The site on the target, a halobacterial output domain-containing protein, posed a mixed chemical problem. Acidic side chains lay among valines, alanines and phenylalanines, so a binder had to cover nonpolar surface while leaving the nearby carboxylates with water or a polar partner.

Target sequence: MSERNDSDPTTGKQTEYHVVEQRAYDPADGSDLTTVIIEAVATADGVEKTSIREPPLYEVVDIAAVKDALFGGTEPNIRGATGSSFDFEYRRYRITVRGDGWVQVAEPAQG

Starting nanobody (VHH) sequence: QVQLVESGGGLVQPGRSLRLSCAASGYTISFYSMAWYRQAPGKQRELVASITYRGTTKYADSVKGRFTISRDNGKNTVYLQMNSLKPEDTAVYYCNVYGQGYWGQGTQVTVSS

Every structure and binding effect described here was computed, and none was measured. Residues are numbered sequentially along each chain, without an antibody numbering scheme.

In the starting model, CDR1 of the binder placed F31 and Y32 on nonpolar surface around target F86, while binder S33 hydrogen-bonded to the backbone of target E59 and V60. Y53 in CDR2 lay against target V61 and D62. In CDR3, Y98 met target E59, and Q100 and Y102 met target E89.

## Candidate 1: G99F

Binder G99 in CDR3, which had no persistent target contact, became phenylalanine. The edit was computed to be favorable and was kept. The ring lay against target P55, E59 and V60, and the binder shifted, losing the hydrogen bonds of S33 and the contact of Y98 with target E59. Covering this largely nonpolar patch probably outweighed those losses.

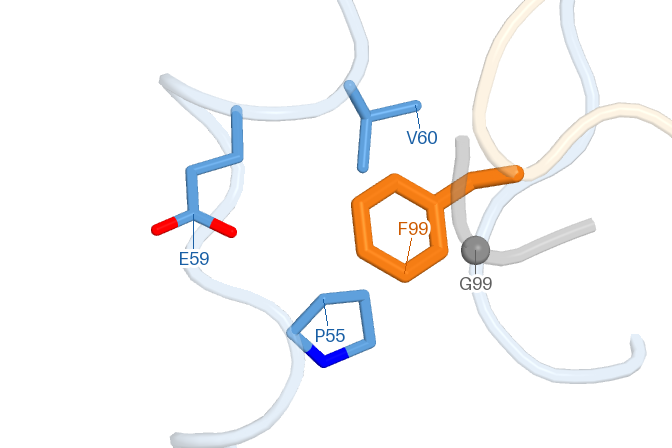
G99F near target P55, E59 and V60, with the old side chain gray, the new one orange and target residues blue. Throughout, dashed lines are the polar contacts of just the one model drawn; the description keeps to bonds found in a majority of the models.

## Candidate 2: G101I

Isoleucine replaced binder G101 in CDR3, whose backbone now hydrogen-bonded to target E89. The candidate was inferior by the score to the best design so far and was dropped. It could not be placed reliably on the target, so its contacts were unknown. A bulky, β-branched side chain may have crowded the loop or restricted its backbone.

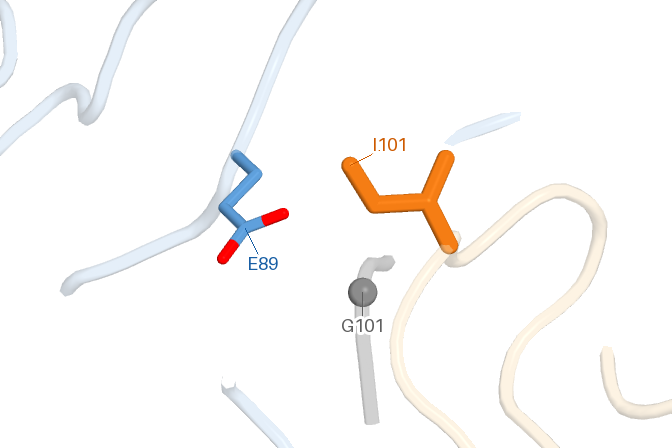
G101I near target E89, with the variant laid onto the earlier design's pose.

## Candidate 3: F31Y and G101S

Binder F31 in CDR1 became tyrosine, and G101 became serine. F31 had touched target A65, V66, A69 and F86 and paired backbones with D62, while G101 had bonded to target E89. Together the edits gave a predicted gain, and both were carried forward.

Y31 kept the old contacts except target A69. S101 retained the backbone bond and added a side-chain hydrogen bond to target E89, and binder S33 regained its bond to target E59. A small hydroxyl group suits a carboxylate, although this pair alone could not show which edit mattered.

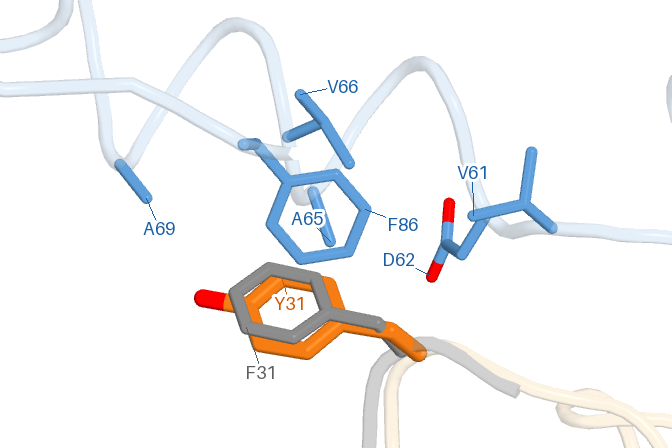
F31Y with target V61, D62, A65, V66, A69 and F86.

## Candidate 4: Y53L

Binder Y53 in CDR2, which lay against target Y58, V61 and D62 and hydrogen-bonded to the Y58 backbone, became leucine. The predicted loss was large, and tyrosine stayed. No dependable binding arrangement emerged, so contacts could not explain the result, but hydrophobicity alone appeared insufficient here.

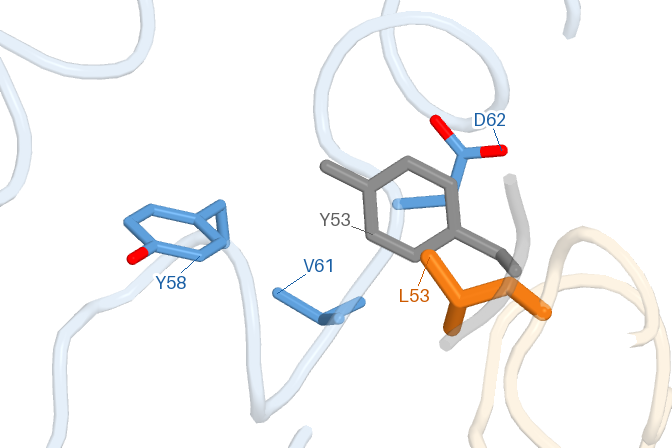
Y53L with target Y58, V61 and D62.

## Candidate 5: Y27K

Lysine replaced binder Y27, a CDR1 residue without a lasting target contact. This candidate was predicted to bind more tightly and became the best design so far. K27 hydrogen-bonded to the backbone of target D87. Its flexibility probably helped it reach that strand, and its positive charge may have suited the acidic surface.

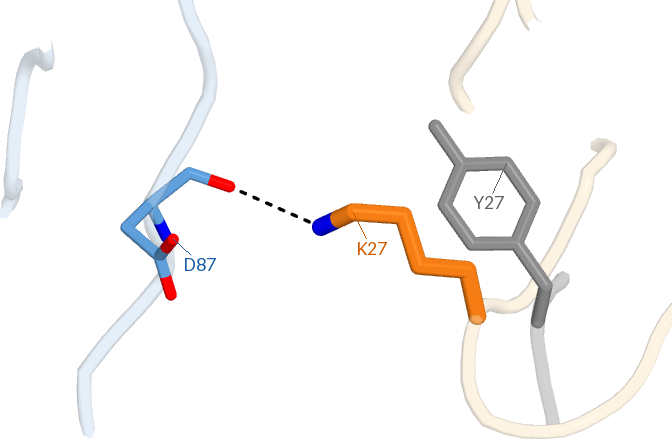
Y27K with target D87.

## Candidate 6: Y31K

Binder Y31, which rested on target A65, V66 and F86 and paired backbones with D62, became lysine. The edit was predicted to be severely damaging and was discarded. K31 reached the same residues and kept the backbone bond, and binder K27 even gained a salt bridge to target D87. The contacts therefore did not explain the loss. A likely cause was the cost of putting a charge where an aromatic ring had covered nonpolar surface.

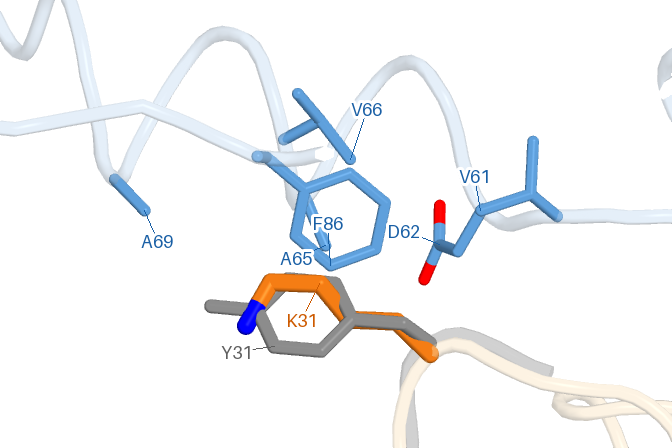
Y31K with target V61, D62, A65, V66, A69 and F86.

## Candidate 7: Y53R

Arginine replaced binder Y53, whose side chain spanned target Y58, V61 and D62. The candidate was far inferior by the score and was not kept. R53 touched target D62 and formed a salt bridge with it, as binder K27 did with target D87, but the contacts with target Y58 and V61 disappeared. Charge pairing apparently could not replace the fit of a rigid ring.

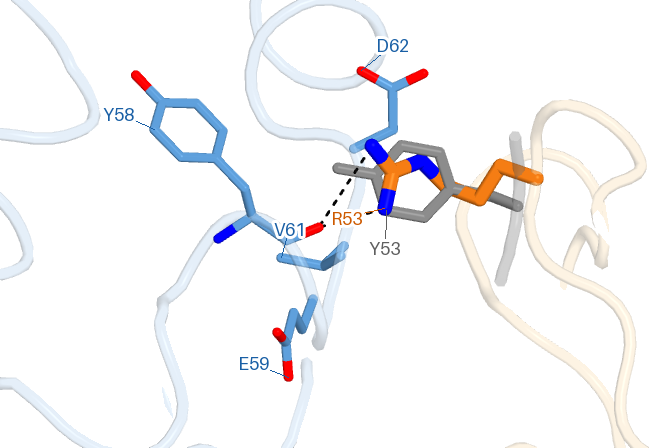
Y53R with target Y58, E59, V61 and D62.

## Candidate 8: Y102W

Binder Y102 in CDR3, by then hydrogen-bonded to target R94, became tryptophan. Predicted binding was essentially unchanged, and tyrosine was retained. W102 bonded to target E89 instead, and binder K27 gained a salt bridge to target D87. The exchange of polar partners seemed to bring no net benefit.

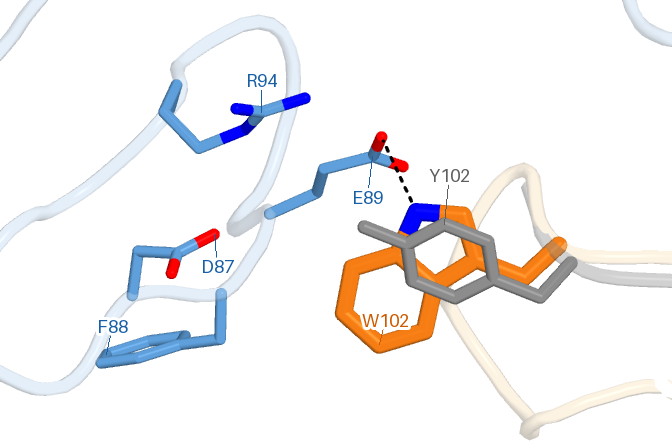
Y102W with target D87, F88, E89 and R94.

## Candidate 9: Y32N

Asparagine replaced binder Y32 in CDR1, which sat against target V61, F86 and F88 and hydrogen-bonded to the D87 backbone. The edit was computed to be strongly unfavorable and was rejected. N32 only grazed target V60. Binder K27 also lost its bond to target D87, and binder F99 its contact with target E59. The short, polar amide probably could not fill the space beside the target's phenylalanines.

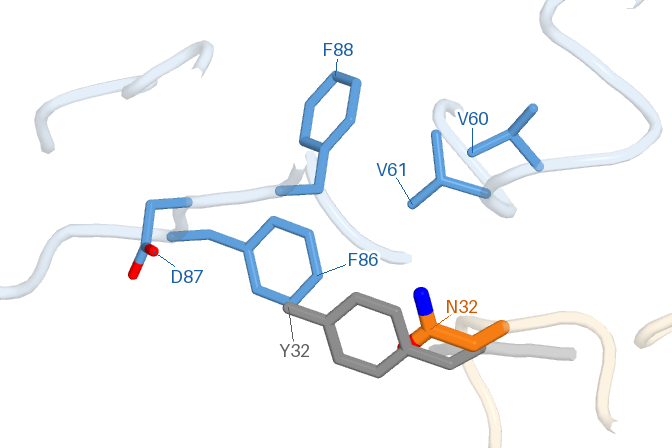
Y32N with target V60, V61, F86, D87 and F88.

## Candidate 10: Y32F and Y53P

Binder Y32 became phenylalanine, and Y53 became proline. Besides their ring contacts, these tyrosines had hydrogen-bonded to the target backbone, at D87 and Y58 respectively. The pair was predicted to be advantageous, and both edits were kept.

The binder settled differently, with F32 against target F86 and F88 and P53 against target D62. Binder Y31 reached target A69, binder S33 again paired backbones with target V60, and binder R54 formed a salt bridge to target D62. Binder K27 lost its bond to target D87. Neither tyrosine hydroxyl was needed in this arrangement. Proline's compact ring may have helped CDR2 reposition, but the contributions of the edits could not be separated.

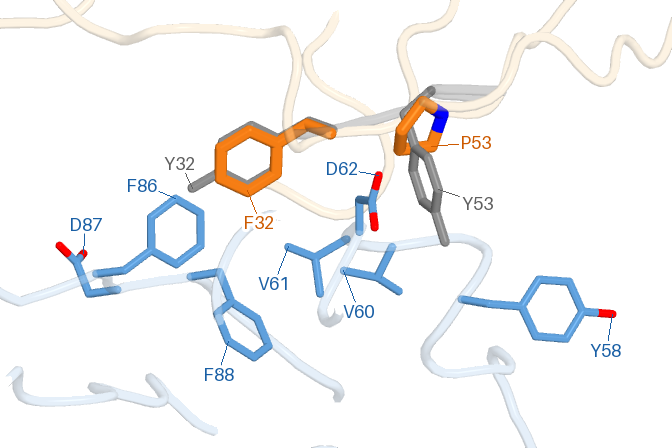
Y32F and Y53P with target Y58, V60, V61, D62, F86, D87 and F88.

## Candidate 11: S33G

Binder S33 in CDR1, which hydrogen-bonded to the backbone of target E59 and paired backbones with V60, became glycine. The candidate was superior by the score and became the best design so far. G33 kept only the bond to target V60. Binder P53, R54 and Y98 gained packing against target V61, D62 and E59 respectively, while binder F99 left E59. Removing the side chain may have let the neighboring loops sit closer.

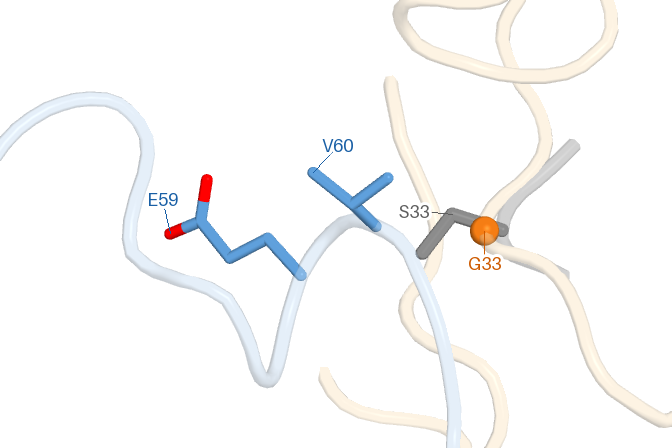
S33G with target E59 and V60.

## Candidate 12: F99L

Leucine replaced binder F99, which covered target P55 and V60. The edit was predicted to be tolerated, with no clear gain, and was not adopted. L99 touched only target P55. Given the earlier gain over glycine, this suggested that the position benefited from nonpolar bulk without requiring an aromatic ring.

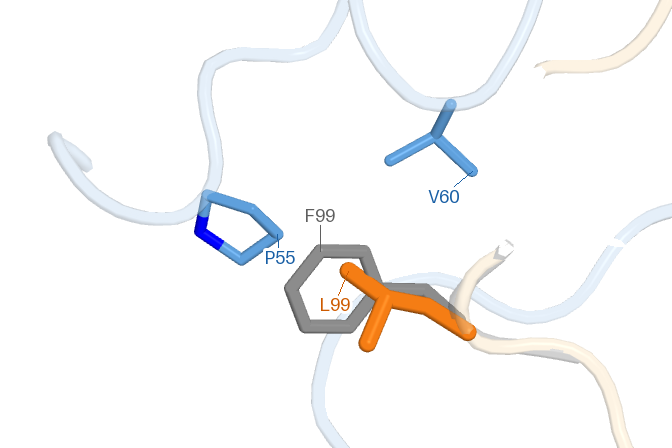
F99L with target P55 and V60.

## Candidate 13: Y31F and F99L

Binder Y31, on target A65, V66, A69 and F86, reverted to phenylalanine, while binder F99, on target P55 and V60, became leucine. The candidate was about level by the score, and neither edit was kept. F31 reproduced the tyrosine's contacts, including the backbone bond to target D62, and L99 again met only target P55. Because F99L alone had been neutral, the hydroxyl at position 31 appeared dispensable. This indirectly pointed to G101S in candidate 3, although the pose had since changed.

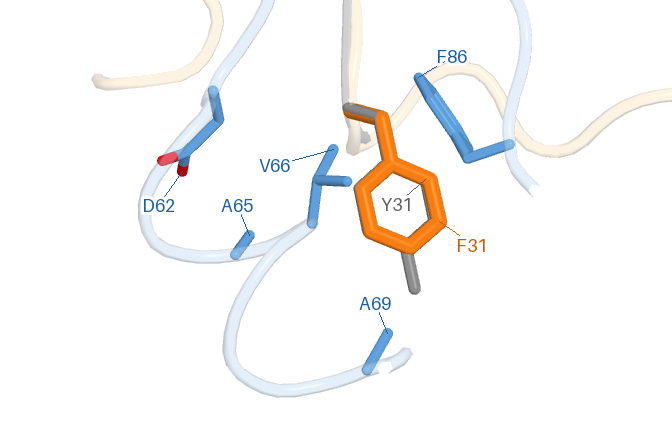
Y31F with target D62, A65, V66, A69 and F86.

## Candidate 14: Q100Y

Binder Q100 in CDR3, which lay along target E89 and hydrogen-bonded to its backbone, became tyrosine. The candidate was predicted to bind much more weakly and was dropped. Y100 preserved those interactions and also touched target M1, but binder S101 lost its backbone and side-chain bonds to target E89. The larger ring probably displaced its neighbor.

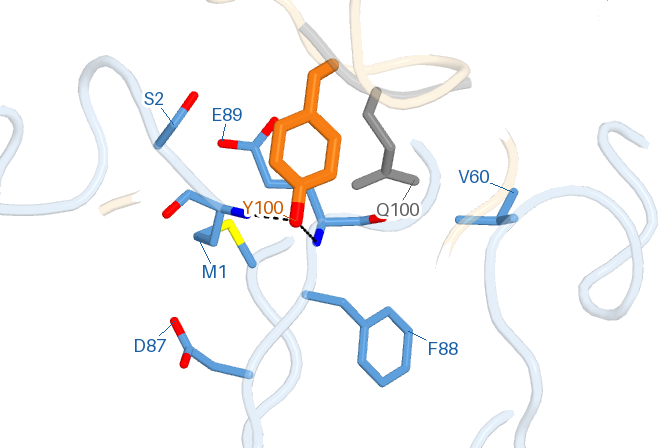
Q100Y with target M1, S2, V60, D87, F88 and E89.

## Candidate 15: Q100V

Valine replaced the same binder glutamine beside target E89. A large predicted loss followed, and Q100 stayed. V100 still touched target E89 but made no hydrogen bond to it. The binder moved, losing the backbone bond from S101 to target E89 and the contacts of Y31 with target A69 and F32 with target F88. Both replacements at position 100 disturbed S101, suggesting that slender, unbranched glutamine helped keep this segment aligned.

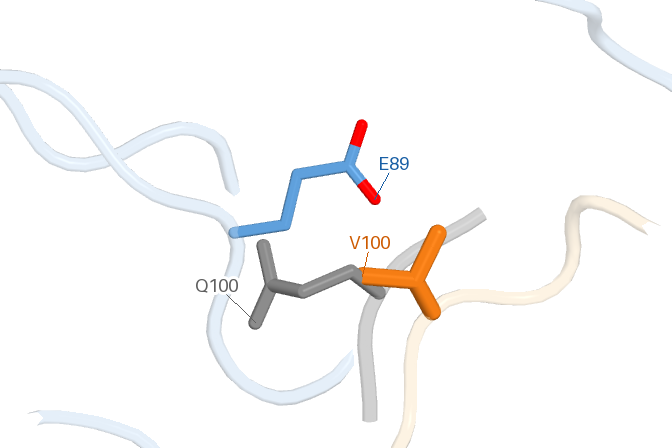
Q100V near target E89, with the old binder laid onto the new pose.

## Candidate 16: R54H

Binder R54 in CDR2, which leaned on target D62 and formed a salt bridge with it, became histidine. The edit was computed to be neutral, and arginine was retained. H54 stayed against target D62 and hydrogen-bonded to it, so a polar partner seemed sufficient without a full positive charge.

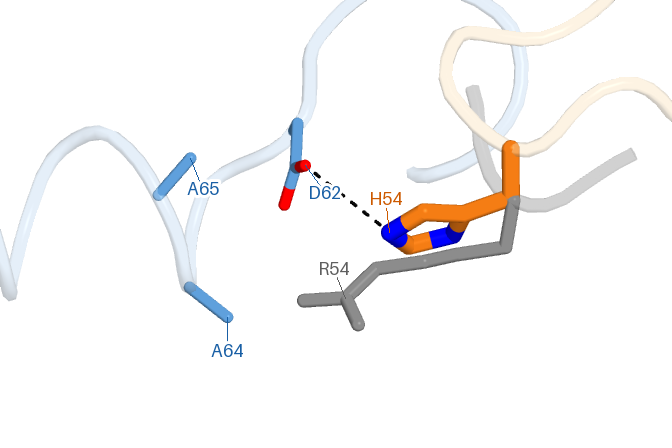
R54H with target D62, A64 and A65.

## Candidate 17: R54W and Y98K

Binder R54, paired with target D62, became tryptophan, and binder Y98 in CDR3, resting on target E59, became lysine. The combination was computed to be unfavorable, and neither edit was carried forward.

W54 touched and hydrogen-bonded to target D62, whereas K98 merely brushed target V60 and formed no salt bridge with E59. In the altered pose, binder G33 lost its backbone bond to target V60, and binder Y31 and T52 left target A69 and E59. New contacts from binder K27, F32 and F99 to target D87, V61 and E59 respectively apparently did not compensate. Either edit, or both, could have been responsible.

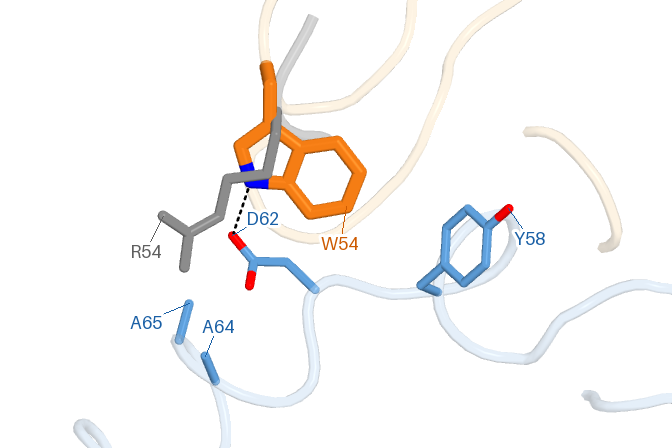
R54W with target Y58, D62, A64 and A65.

## Candidate 18: Y102W

Tryptophan again replaced binder Y102, which by now had no consistent target contact. Predicted binding hardly changed, and the edit was not adopted. W102 made only glancing contact with target E89, consistent with a peripheral position that accepted either aromatic residue.

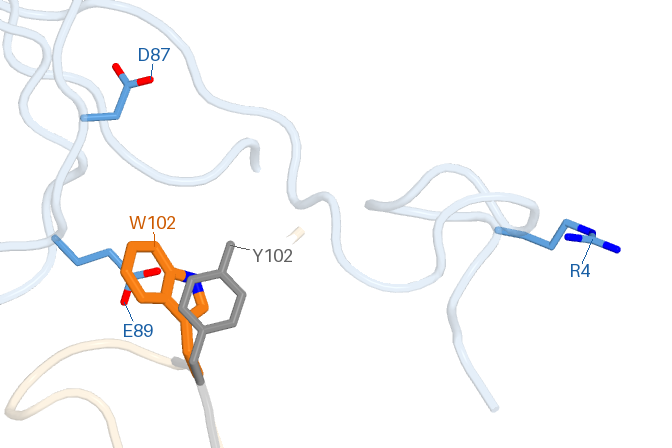
Y102W with target R4, D87 and E89.

## The final design and the target's preferences

Candidate 11 was the best design overall. It carried Y27K, F31Y, Y32F, S33G, Y53P, G99F and G101S, was far superior to the start by the score, and had a confidently predicted interface.

Final sequence: QVQLVESGGGLVQPGRSLRLSCAASGKTISYFGMAWYRQAPGKQRELVASITPRGTTKYADSVKGRFTISRDNGKNTVYLQMNSLKPEDTAVYYCNVYFQSYWGQGTQVTVSS

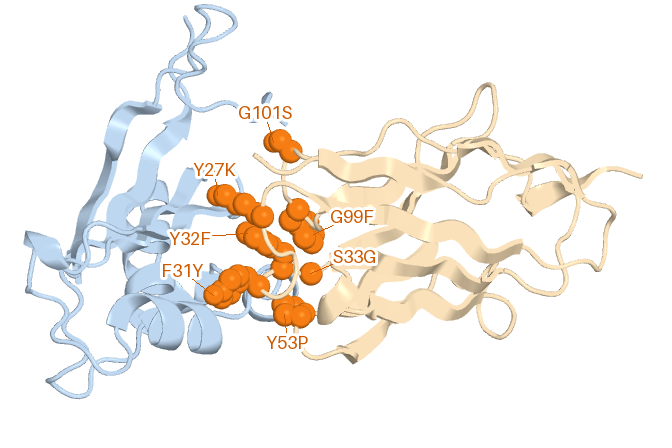
The whole final complex, with the target pale blue, the binder pale orange and side chains that differ from the start as orange spheres.

The predictions favored aromatic residues at binder positions 31 and 32, covering target A65, V66, A69, F86 and F88, followed by glycine at 33. Backbone hydrogen bonds from positions 31 and 33 held this loop against target D62 and V60. Binder position 99 called for nonpolar bulk near target P55, with phenylalanine and leucine about equal. Proline at binder position 53 fitted against target V61 and D62, though it was tested only alongside F32.

Around this core, the predictions favored well-placed polar partners for the acids: binder Q100 and S101 at target E89, and arginine or histidine at binder position 54 for target D62. Binder T52, Y98 and a salt-bridging K58 met target E59, but none was tested alone. Lysine at binder position 27 was favorable when introduced, although its contact did not persist.

The predictions argued against lysine at binder position 31, asparagine at 32, leucine or arginine at 53, tyrosine or valine at 100, and isoleucine at 101. Despite the acidity of the site, added salt bridges did not rescue candidates that exchanged a well-seated ring for a positive charge.